Q: What are the target and the starting design?

A: The target is 3-hydroxylacyl-ACP dehydratase from a gammaproteobacterium: MTREQIIALLPHGEGMCLLDTVESVDENSITCSATIRDDHPLRHNGEVSGIIALEYGAQAIGLWAALRHGAENKPKEGYVLALRNFKLHDRALPQNALLTITADKKLLGEDSAICLFAVASEKTAIAEGQITLKTGPTS

The design is a 74-residue minibinder: NVHNVSVSMDLDGVPGADRMEVLALLDREIDTKARMLDAMAGGESLAELRRQLREVKAELKAAGATPTITVRKN

The predicted pose of the binder on its target:
């Protein structure tokens, strides 16, 4: 799945879509990749904060949930309802890194999802946790 | 100088557009707590950092977030 296809499924518009590629997706999981480039929209003072790993996770879960509900039921707004056991191992995301973002289903409801997620750069864990995401009021 | 960070929180239906504000506030609390740990290790005063921590916690609450944040020295 290409970046253009991802942008069409997420509510954030082109400039705030952090994901570049869907490497794999199935009923229970999604794996995405993204490169942290010099023009990252959330770069401040030359750095992208490690807390942004949470946004990478939220977008991957939102994309997975949109793919489970079908393209015709595009999400309009994704709210984080809860965060559990989020661990951040690096206060800054690695410069010019290729990130791997994984999310694994715990629960998919009609208008919400609970997933475990992880963000890594190559073999180095950056963050992991559990996100409860509300996938929109339209369903 | 490396810190282990753990976060859990509930949100009162914060819209997706406000999510960036919450993330920035979480980052501020983490940073403030990390600097408090470093100041404690150096025997430095915490008065200003405690004030900053109270301020960011109030901003998070106003944004509808009630995080539990633990920062530990590695």
């Amino acid at each position: 799945m290409t970046r253009e296809q991802i942008i069409a499924l997420l509510p954030h518009g082109e400039g705030m879509c952090l994901l570049d590629t869907v490497e794999s997706v199935d009923e229970n999981s999604i794996t995405c990749s993204a490169t942290i480039r010099d023009d990252h929209p959330l770069r401040h003072n030359g750095e992208v904060s490690g807390i942004i790993a949470l946004e990478y996770g939220a977008q991957a879960i939102g994309l997975w949930a949109a793919l489970r509900h079908g393209a015709e039921n595009k999400p309009k707004e994704g709210y984080v309802l809860a965060l559990r056991n989020f661990k951040l191992h690096d206060r800054a995301l690695p410069q010019n890194a290729l990130l791997t973002i994984t999310a694994d289903k715990k629960l998919l409801g009609e208008d919400s999802a609970i997933c475990l997620f992880a963000v890594a750069s190559e073999k180095t864990a950056i963050a992991e946790g559990q996100i409860t995401l509300k996938t929109g009021p339209t369903s | 100088n490396v810190h282990n960070v753990s976060v859990s929180m509930d949100l009162d239906g914060v819209p997706g557009a406000d999510r960036m504000e919450v993330l920035a506030l979480l980052d501020r609390e983490i940073d403030t707590k990390a600097r408090m740990l470093d100041a404690m290790a150096g025997g430095e005063s915490l008065a200003e950092l405690r004030r900053q921590l109270r301020e960011v916690k109030a901003e998070l609450k106003a944004a509808g977030a009630t995080p539990t944040i633990t920062v530990r020295k590695n």

The structures and outcomes that follow are all computed, with no experiment behind them.

Q: How does the binder sit?

A: Its first strand pairs with the target's strand from Leu81 to Leu88, laying binder Val7, Met9 and Leu11 against target Phe86, Leu83 and Val80. Its first helix covers target Ile51, Leu54 and Glu55, with polar links from binder Arg19 and Asp27. Every swap is made in the binder, on the running best.

Q: What does arginine in place of Ser8 do?

A: It ranks lower. This strand serine hydrogen-bonds to the backbone of target Asn85. Arginine gives that up and lies against target Arg84, where the two positive charges probably repel.

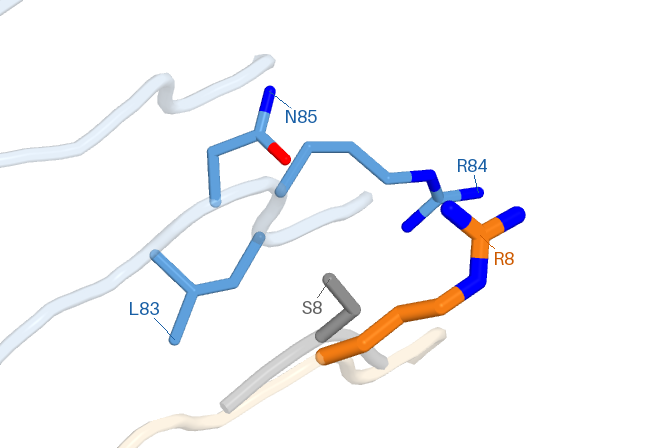
Arginine in place of Ser8 near target Arg84 and Asn85, with the old side chain gray, the new one orange and target residues blue. Here and below, any dashes link polar atoms that lie close in one sampled model; only those that persist from model to model count as bonds in the text.

Q: And phenylalanine in place of Ser8?

A: That is predicted to be severely damaging. The ring rests on target Arg84, but the bond to Asn85 is lost again. Charge alone cannot explain both results, so a small hydroxyl side chain seems to suit this spot.

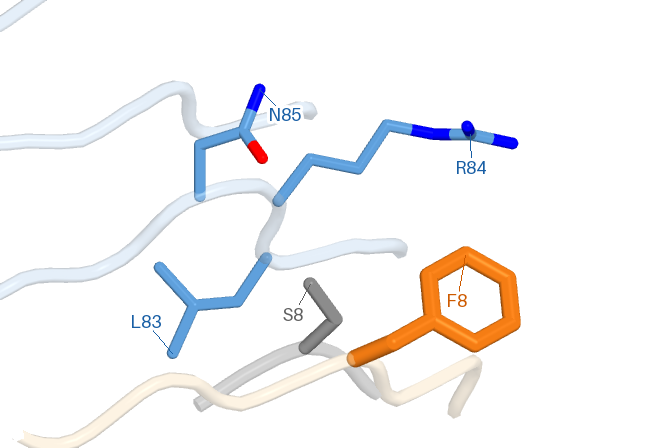
Phenylalanine in place of Ser8, with target Leu83, Arg84 and Asn85.

Q: Leucine in place of Ile30?

A: The variant ranks far lower. This helix position trades contact with target Arg91 for Ile51, and binder Ser6 loses its hold on target Lys87. Isoleucine's branching may fit better, though the contacts hardly explain so large a drop.

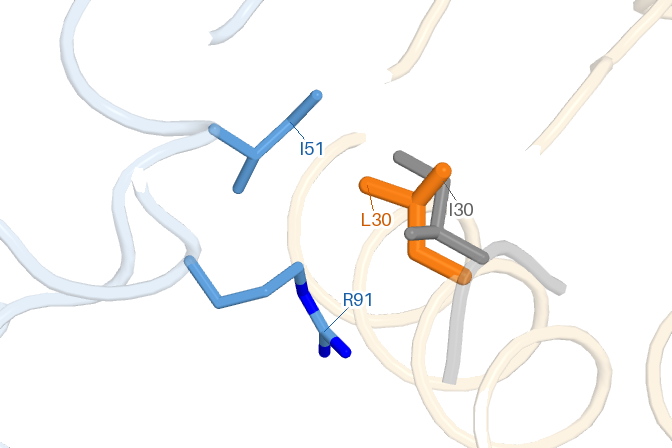
Leucine in place of Ile30, with target Ile51 and Arg91.

Q: Proline in place of Val5?

A: It is predicted to stabilize the complex, and becomes the running best. Valine, in the loop before the strand, packs against target Leu88 and pairs with its backbone. Proline has no amide hydrogen to donate and only grazes Leu88 and Arg91.

The strand slides by two residues: binder Val7 now pairs with Leu88, Ser8 bonds to target Lys87, and Asn4 reaches target His89. The gain plausibly comes from this new alignment.

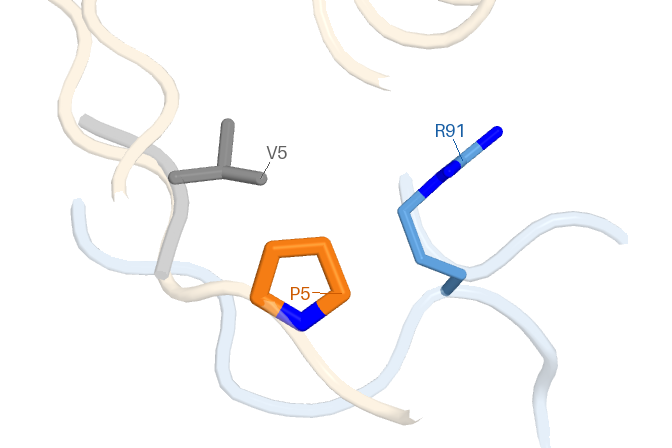
Proline in place of Val5 near target Arg91, with the old binder laid onto the new pose.

Q: Valine in place of Thr32?

A: The ranking holds level, so the swap is left behind. Neither residue at this helix position makes steady contact with the target.

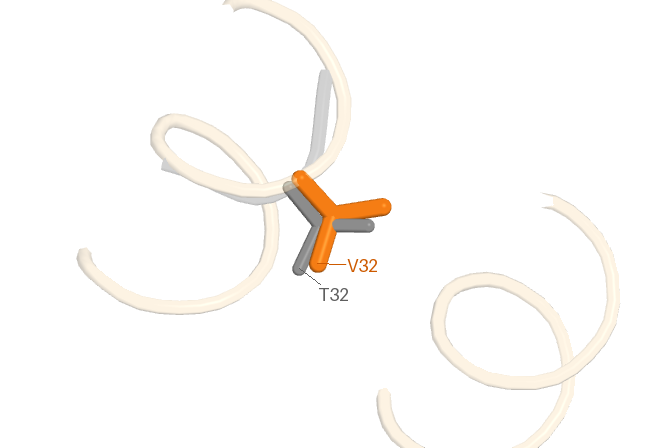
Valine in place of Thr32, with no target residue close enough to draw.

Q: Glycine in place of Asn4?

A: It is predicted to be tolerated, without gain. The loop loses its hydrogen bond to the backbone of target His89 and its contact with Asp90, so these peripheral links appear dispensable.

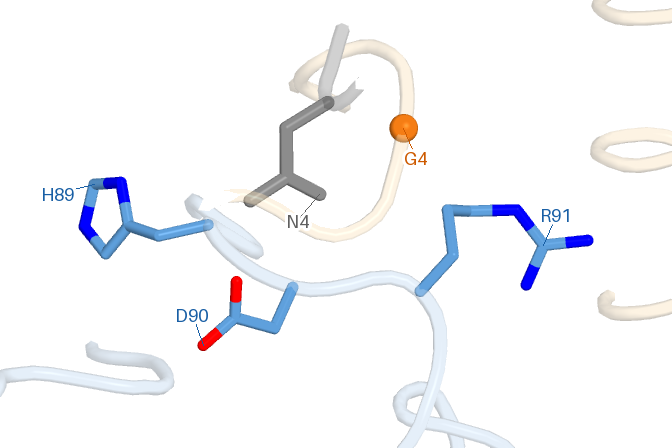
Glycine in place of Asn4, with target His89, Asp90 and Arg91.

Q: Glutamine in place of Arg19?

A: The two rank about equally. From the helix, arginine forms a salt bridge with target Glu55 and hydrogen bonds to His12 and the Gly78 backbone. Glutamine instead meets target Tyr79 and bonds to the Val80 backbone, which may compensate.

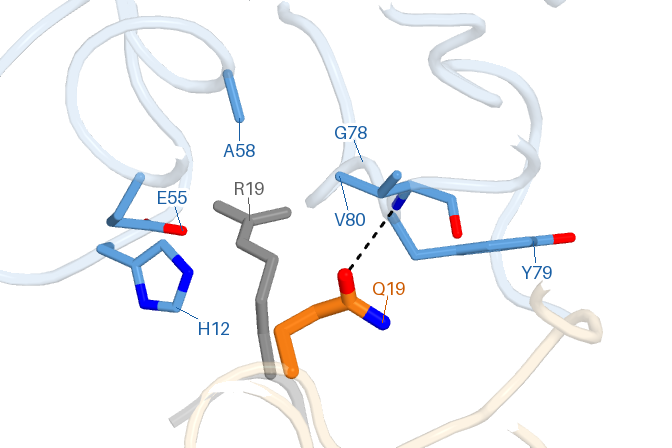
Glutamine in place of Arg19, with target His12, Glu55, Gly78, Tyr79 and Val80.

Q: Threonine in place of Ser8?

A: This one is predicted to be neutral. In the shifted strand, serine bonds to target Lys87, while threonine only brushes Phe86 and Lys87. Staying small and polar may be enough, although the bulkier swaps met different neighbours.

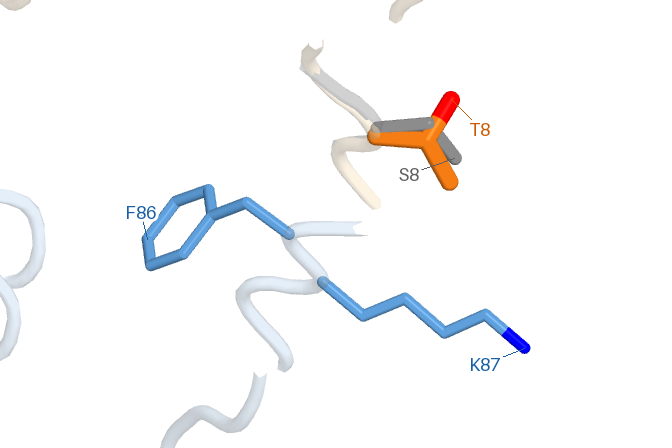
Threonine in place of Ser8, with target Phe86 and Lys87.

Q: Lysine in place of Leu23?

A: It is predicted to destabilize the complex greatly. Leucine sits on the helix face against target Leu54 and Glu55, and with lysine no reliable pose emerges. Burying a charge there is probably too costly, even beside a glutamate.

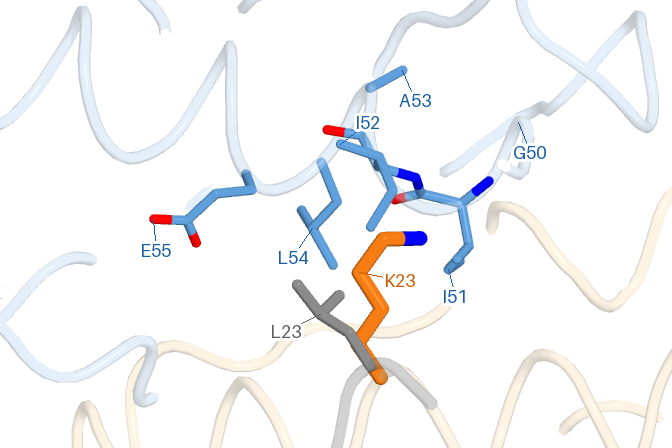
Lysine in place of Leu23, laid onto the earlier pose, with target Gly50 through Glu55.

Q: Valine in place of Asp10?

A: It ranks below the running best. Both residues lie on the strand against target Arg84, but only aspartate hydrogen-bonds to the Asn85 backbone. Binder Ser8 also loses its bond to target Lys87, suggesting that aspartate steadies this stretch.

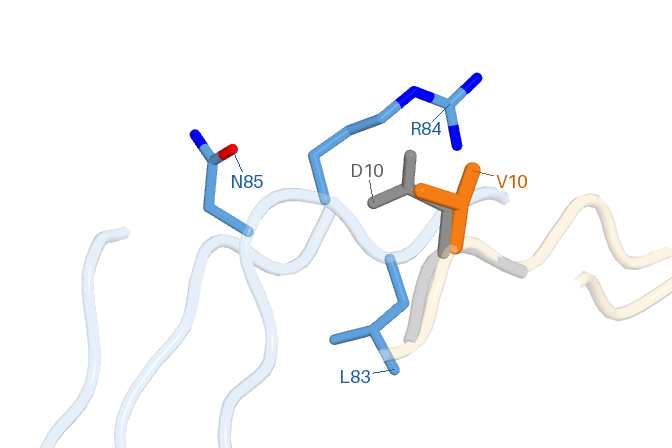
Valine in place of Asp10, with target Leu83, Arg84 and Asn85.

Q: Histidine in place of Asp27?

A: The swap is predicted to be tolerated, with no advantage. Histidine loses the helix's contact here with target Ile51 but keeps the hydrogen bond to Ser49, which may matter more than the charge.

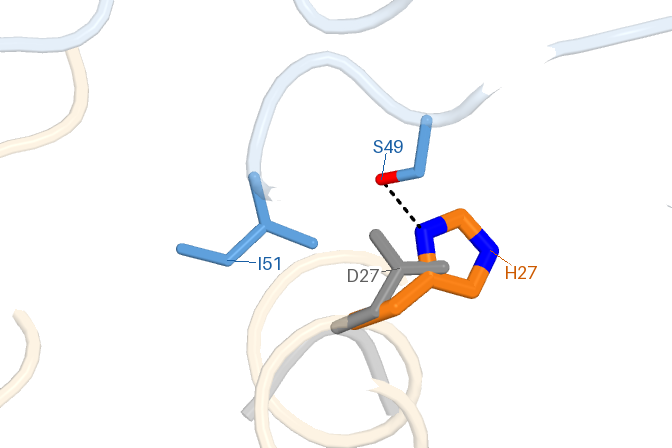
Histidine in place of Asp27, with target Ser49 and Ile51.

Q: Proline in place of Asp10?

A: That is predicted to be damaging. Proline gives up target Arg84 and Asn85 and scarcely reaches Ala82. The strand slips back toward its starting alignment, with binder Val7 opposite target Phe86. Like valine, proline lacks aspartate's side-chain hydrogen bond, and it also fits strands poorly.

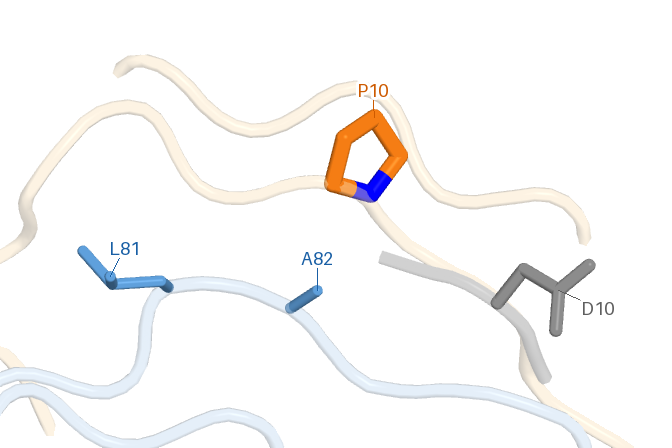
Proline in place of Asp10 near target Leu81 and Ala82, with the old binder laid onto the new pose.

Q: Phenylalanine in place of Arg19?

A: It ranks about the same. Arginine's polar links all disappear, while the ring settles on target Val80. Together with the glutamine variant, this suggests that the salt bridge to Glu55 is replaceable.

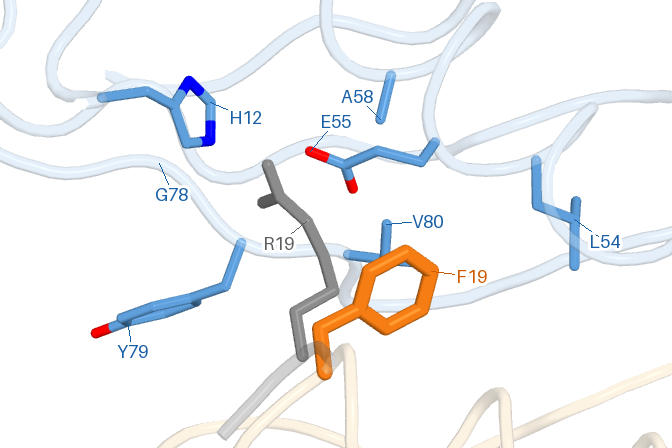
Phenylalanine in place of Arg19, with target His12, Glu55, Gly78 and Val80.

Q: Asparagine in place of Asp12?

A: Little change is predicted. The strand's salt bridge with target Arg84 becomes a hydrogen bond, so a neutral polar partner seems sufficient.

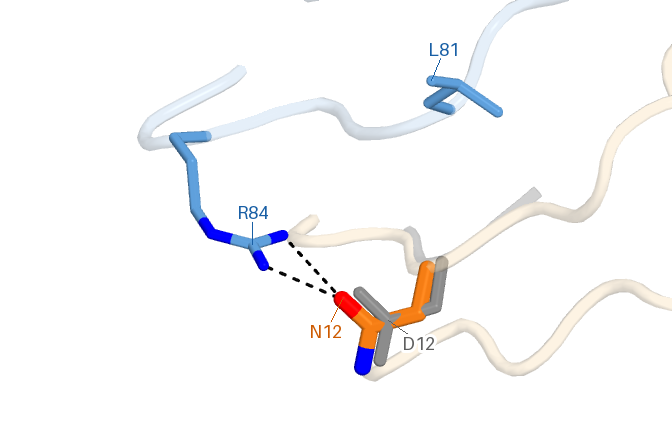
Asparagine in place of Asp12, with target Leu81 and Arg84.

Q: Phenylalanine in place of Leu26?

A: The variant ranks lower. Both helix residues touch target Ile51, but with the ring, binder Ser8, Leu11 and Pro15 lose contacts with target Lys87, Leu83 and Tyr79, respectively. The extra bulk may unseat the strand.

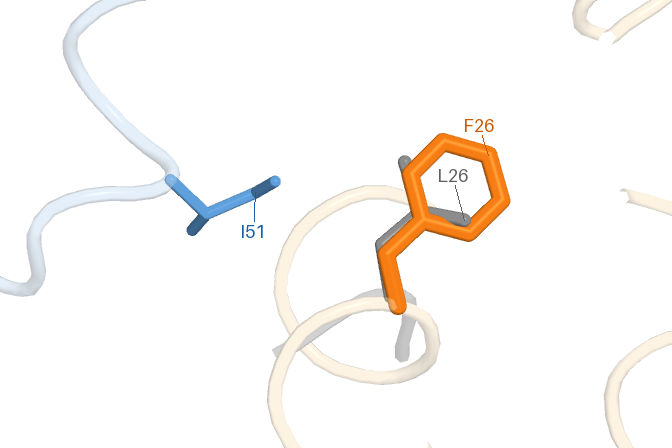
Phenylalanine in place of Leu26, with target Ile51.

Q: Leucine in place of Met20?

A: It is predicted to be tolerated, though no better. The shorter side chain no longer reaches from the helix to target Glu55, but still covers Met16 and Leu42, apparently preserving the useful hydrophobic contact.

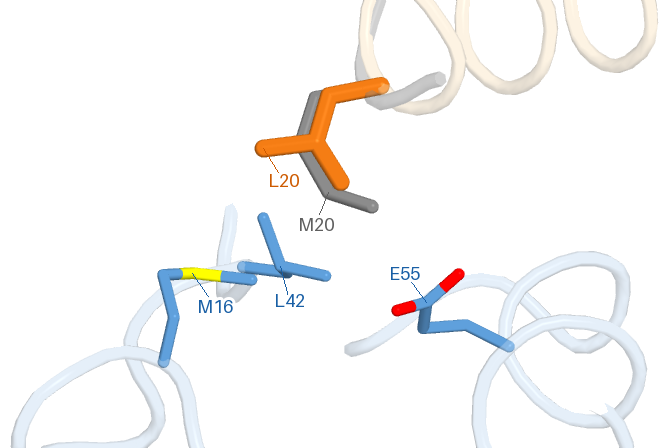
Leucine in place of Met20, with target Met16, Leu42 and Glu55.

Q: Glutamate in place of Leu11?

A: A large destabilization is predicted. The strand keeps its backbone bonds to target Leu83 and Arg84, but the side chain stops packing against Leu83. Backbone pairing apparently cannot offset a charge on this nonpolar surface.

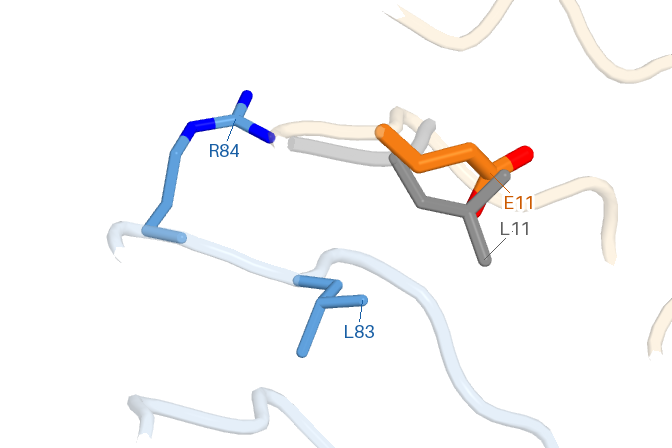
Glutamate in place of Leu11, with target Leu83 and Arg84.

Q: Glutamine in place of Val7?

A: It ranks much lower. Valine pairs with the backbone of target Leu88, whereas the glutamine variant has no dependable pose. Valine's strong preference for strands may help secure this end, though the contacts leave the cause open.

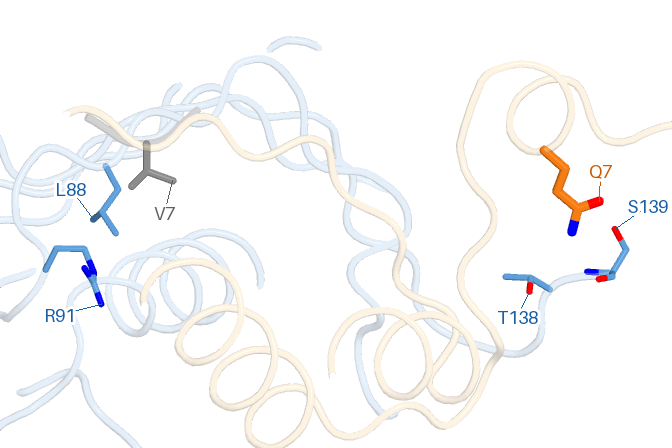
Glutamine in place of Val7, laid onto the earlier pose, with target Leu88, Arg91, Thr138 and Ser139.

Q: Methionine in place of Gly13?

A: It is predicted to be advantageous, and is carried forward. Glycine offers only backbone pairing with target Leu81. Methionine keeps that and adds a side chain against target Val80, probably filling unused hydrophobic space. Binder Arg19 also gains contact with Val80 while losing its bond to target His12.

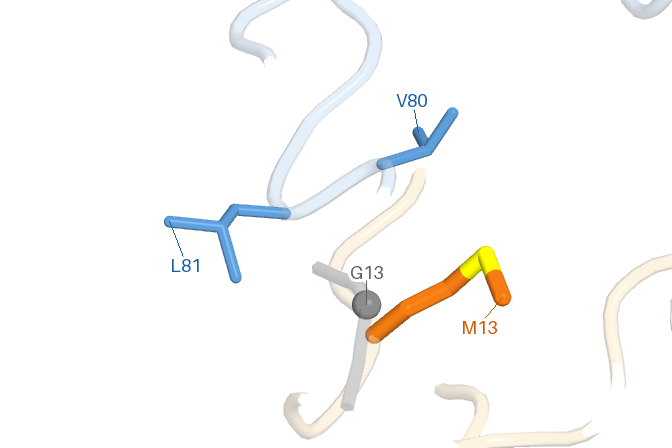
Methionine in place of Gly13, with target Val80 and Leu81.

Q: Which design is best overall?

A: The one with proline in place of Val5 and methionine in place of Gly13. It ranks far above the start, and its interface is predicted with confidence.

Its sequence is: NVHNPSVSMDLDMVPGADRMEVLALLDREIDTKARMLDAMAGGESLAELRRQLREVKAELKAAGATPTITVRKN

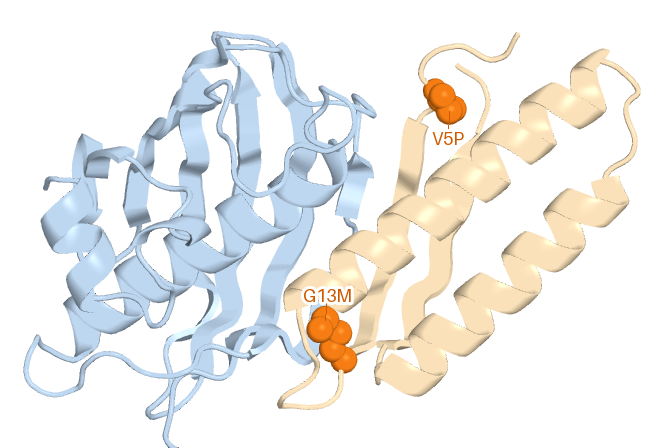
The final complex, with the target pale blue, the binder pale orange and side chains that differ from the start as orange spheres.

Q: What does this target want from a binder?

A: The predictions favor a strand paired along target Leu81 to Leu88, in the alignment that binder Pro5 brings. That strand does best with valine at 7 and hydrophobic side chains at 9, 11 and 13, covering target Phe86, Leu83 and Val80. Between them, the preference is for a small hydroxyl residue at 8, aspartate at 10, and aspartate or asparagine at 12, beside target Lys87 and Arg84.

On the binder's helix, the predictions favor methionine or leucine at 20, Leu23 and Leu26 over target Ile51, Ile52 and Leu54, a hydrogen-bonding partner for target Ser49 at 27, and Ile30 against target Arg91. Binder positions 4, 19 and 32 look permissive.

They argue against charge at binder positions 11 and 23, bulk at 8 and 26, glutamine at 7, valine or proline at 10, and even leucine at 30.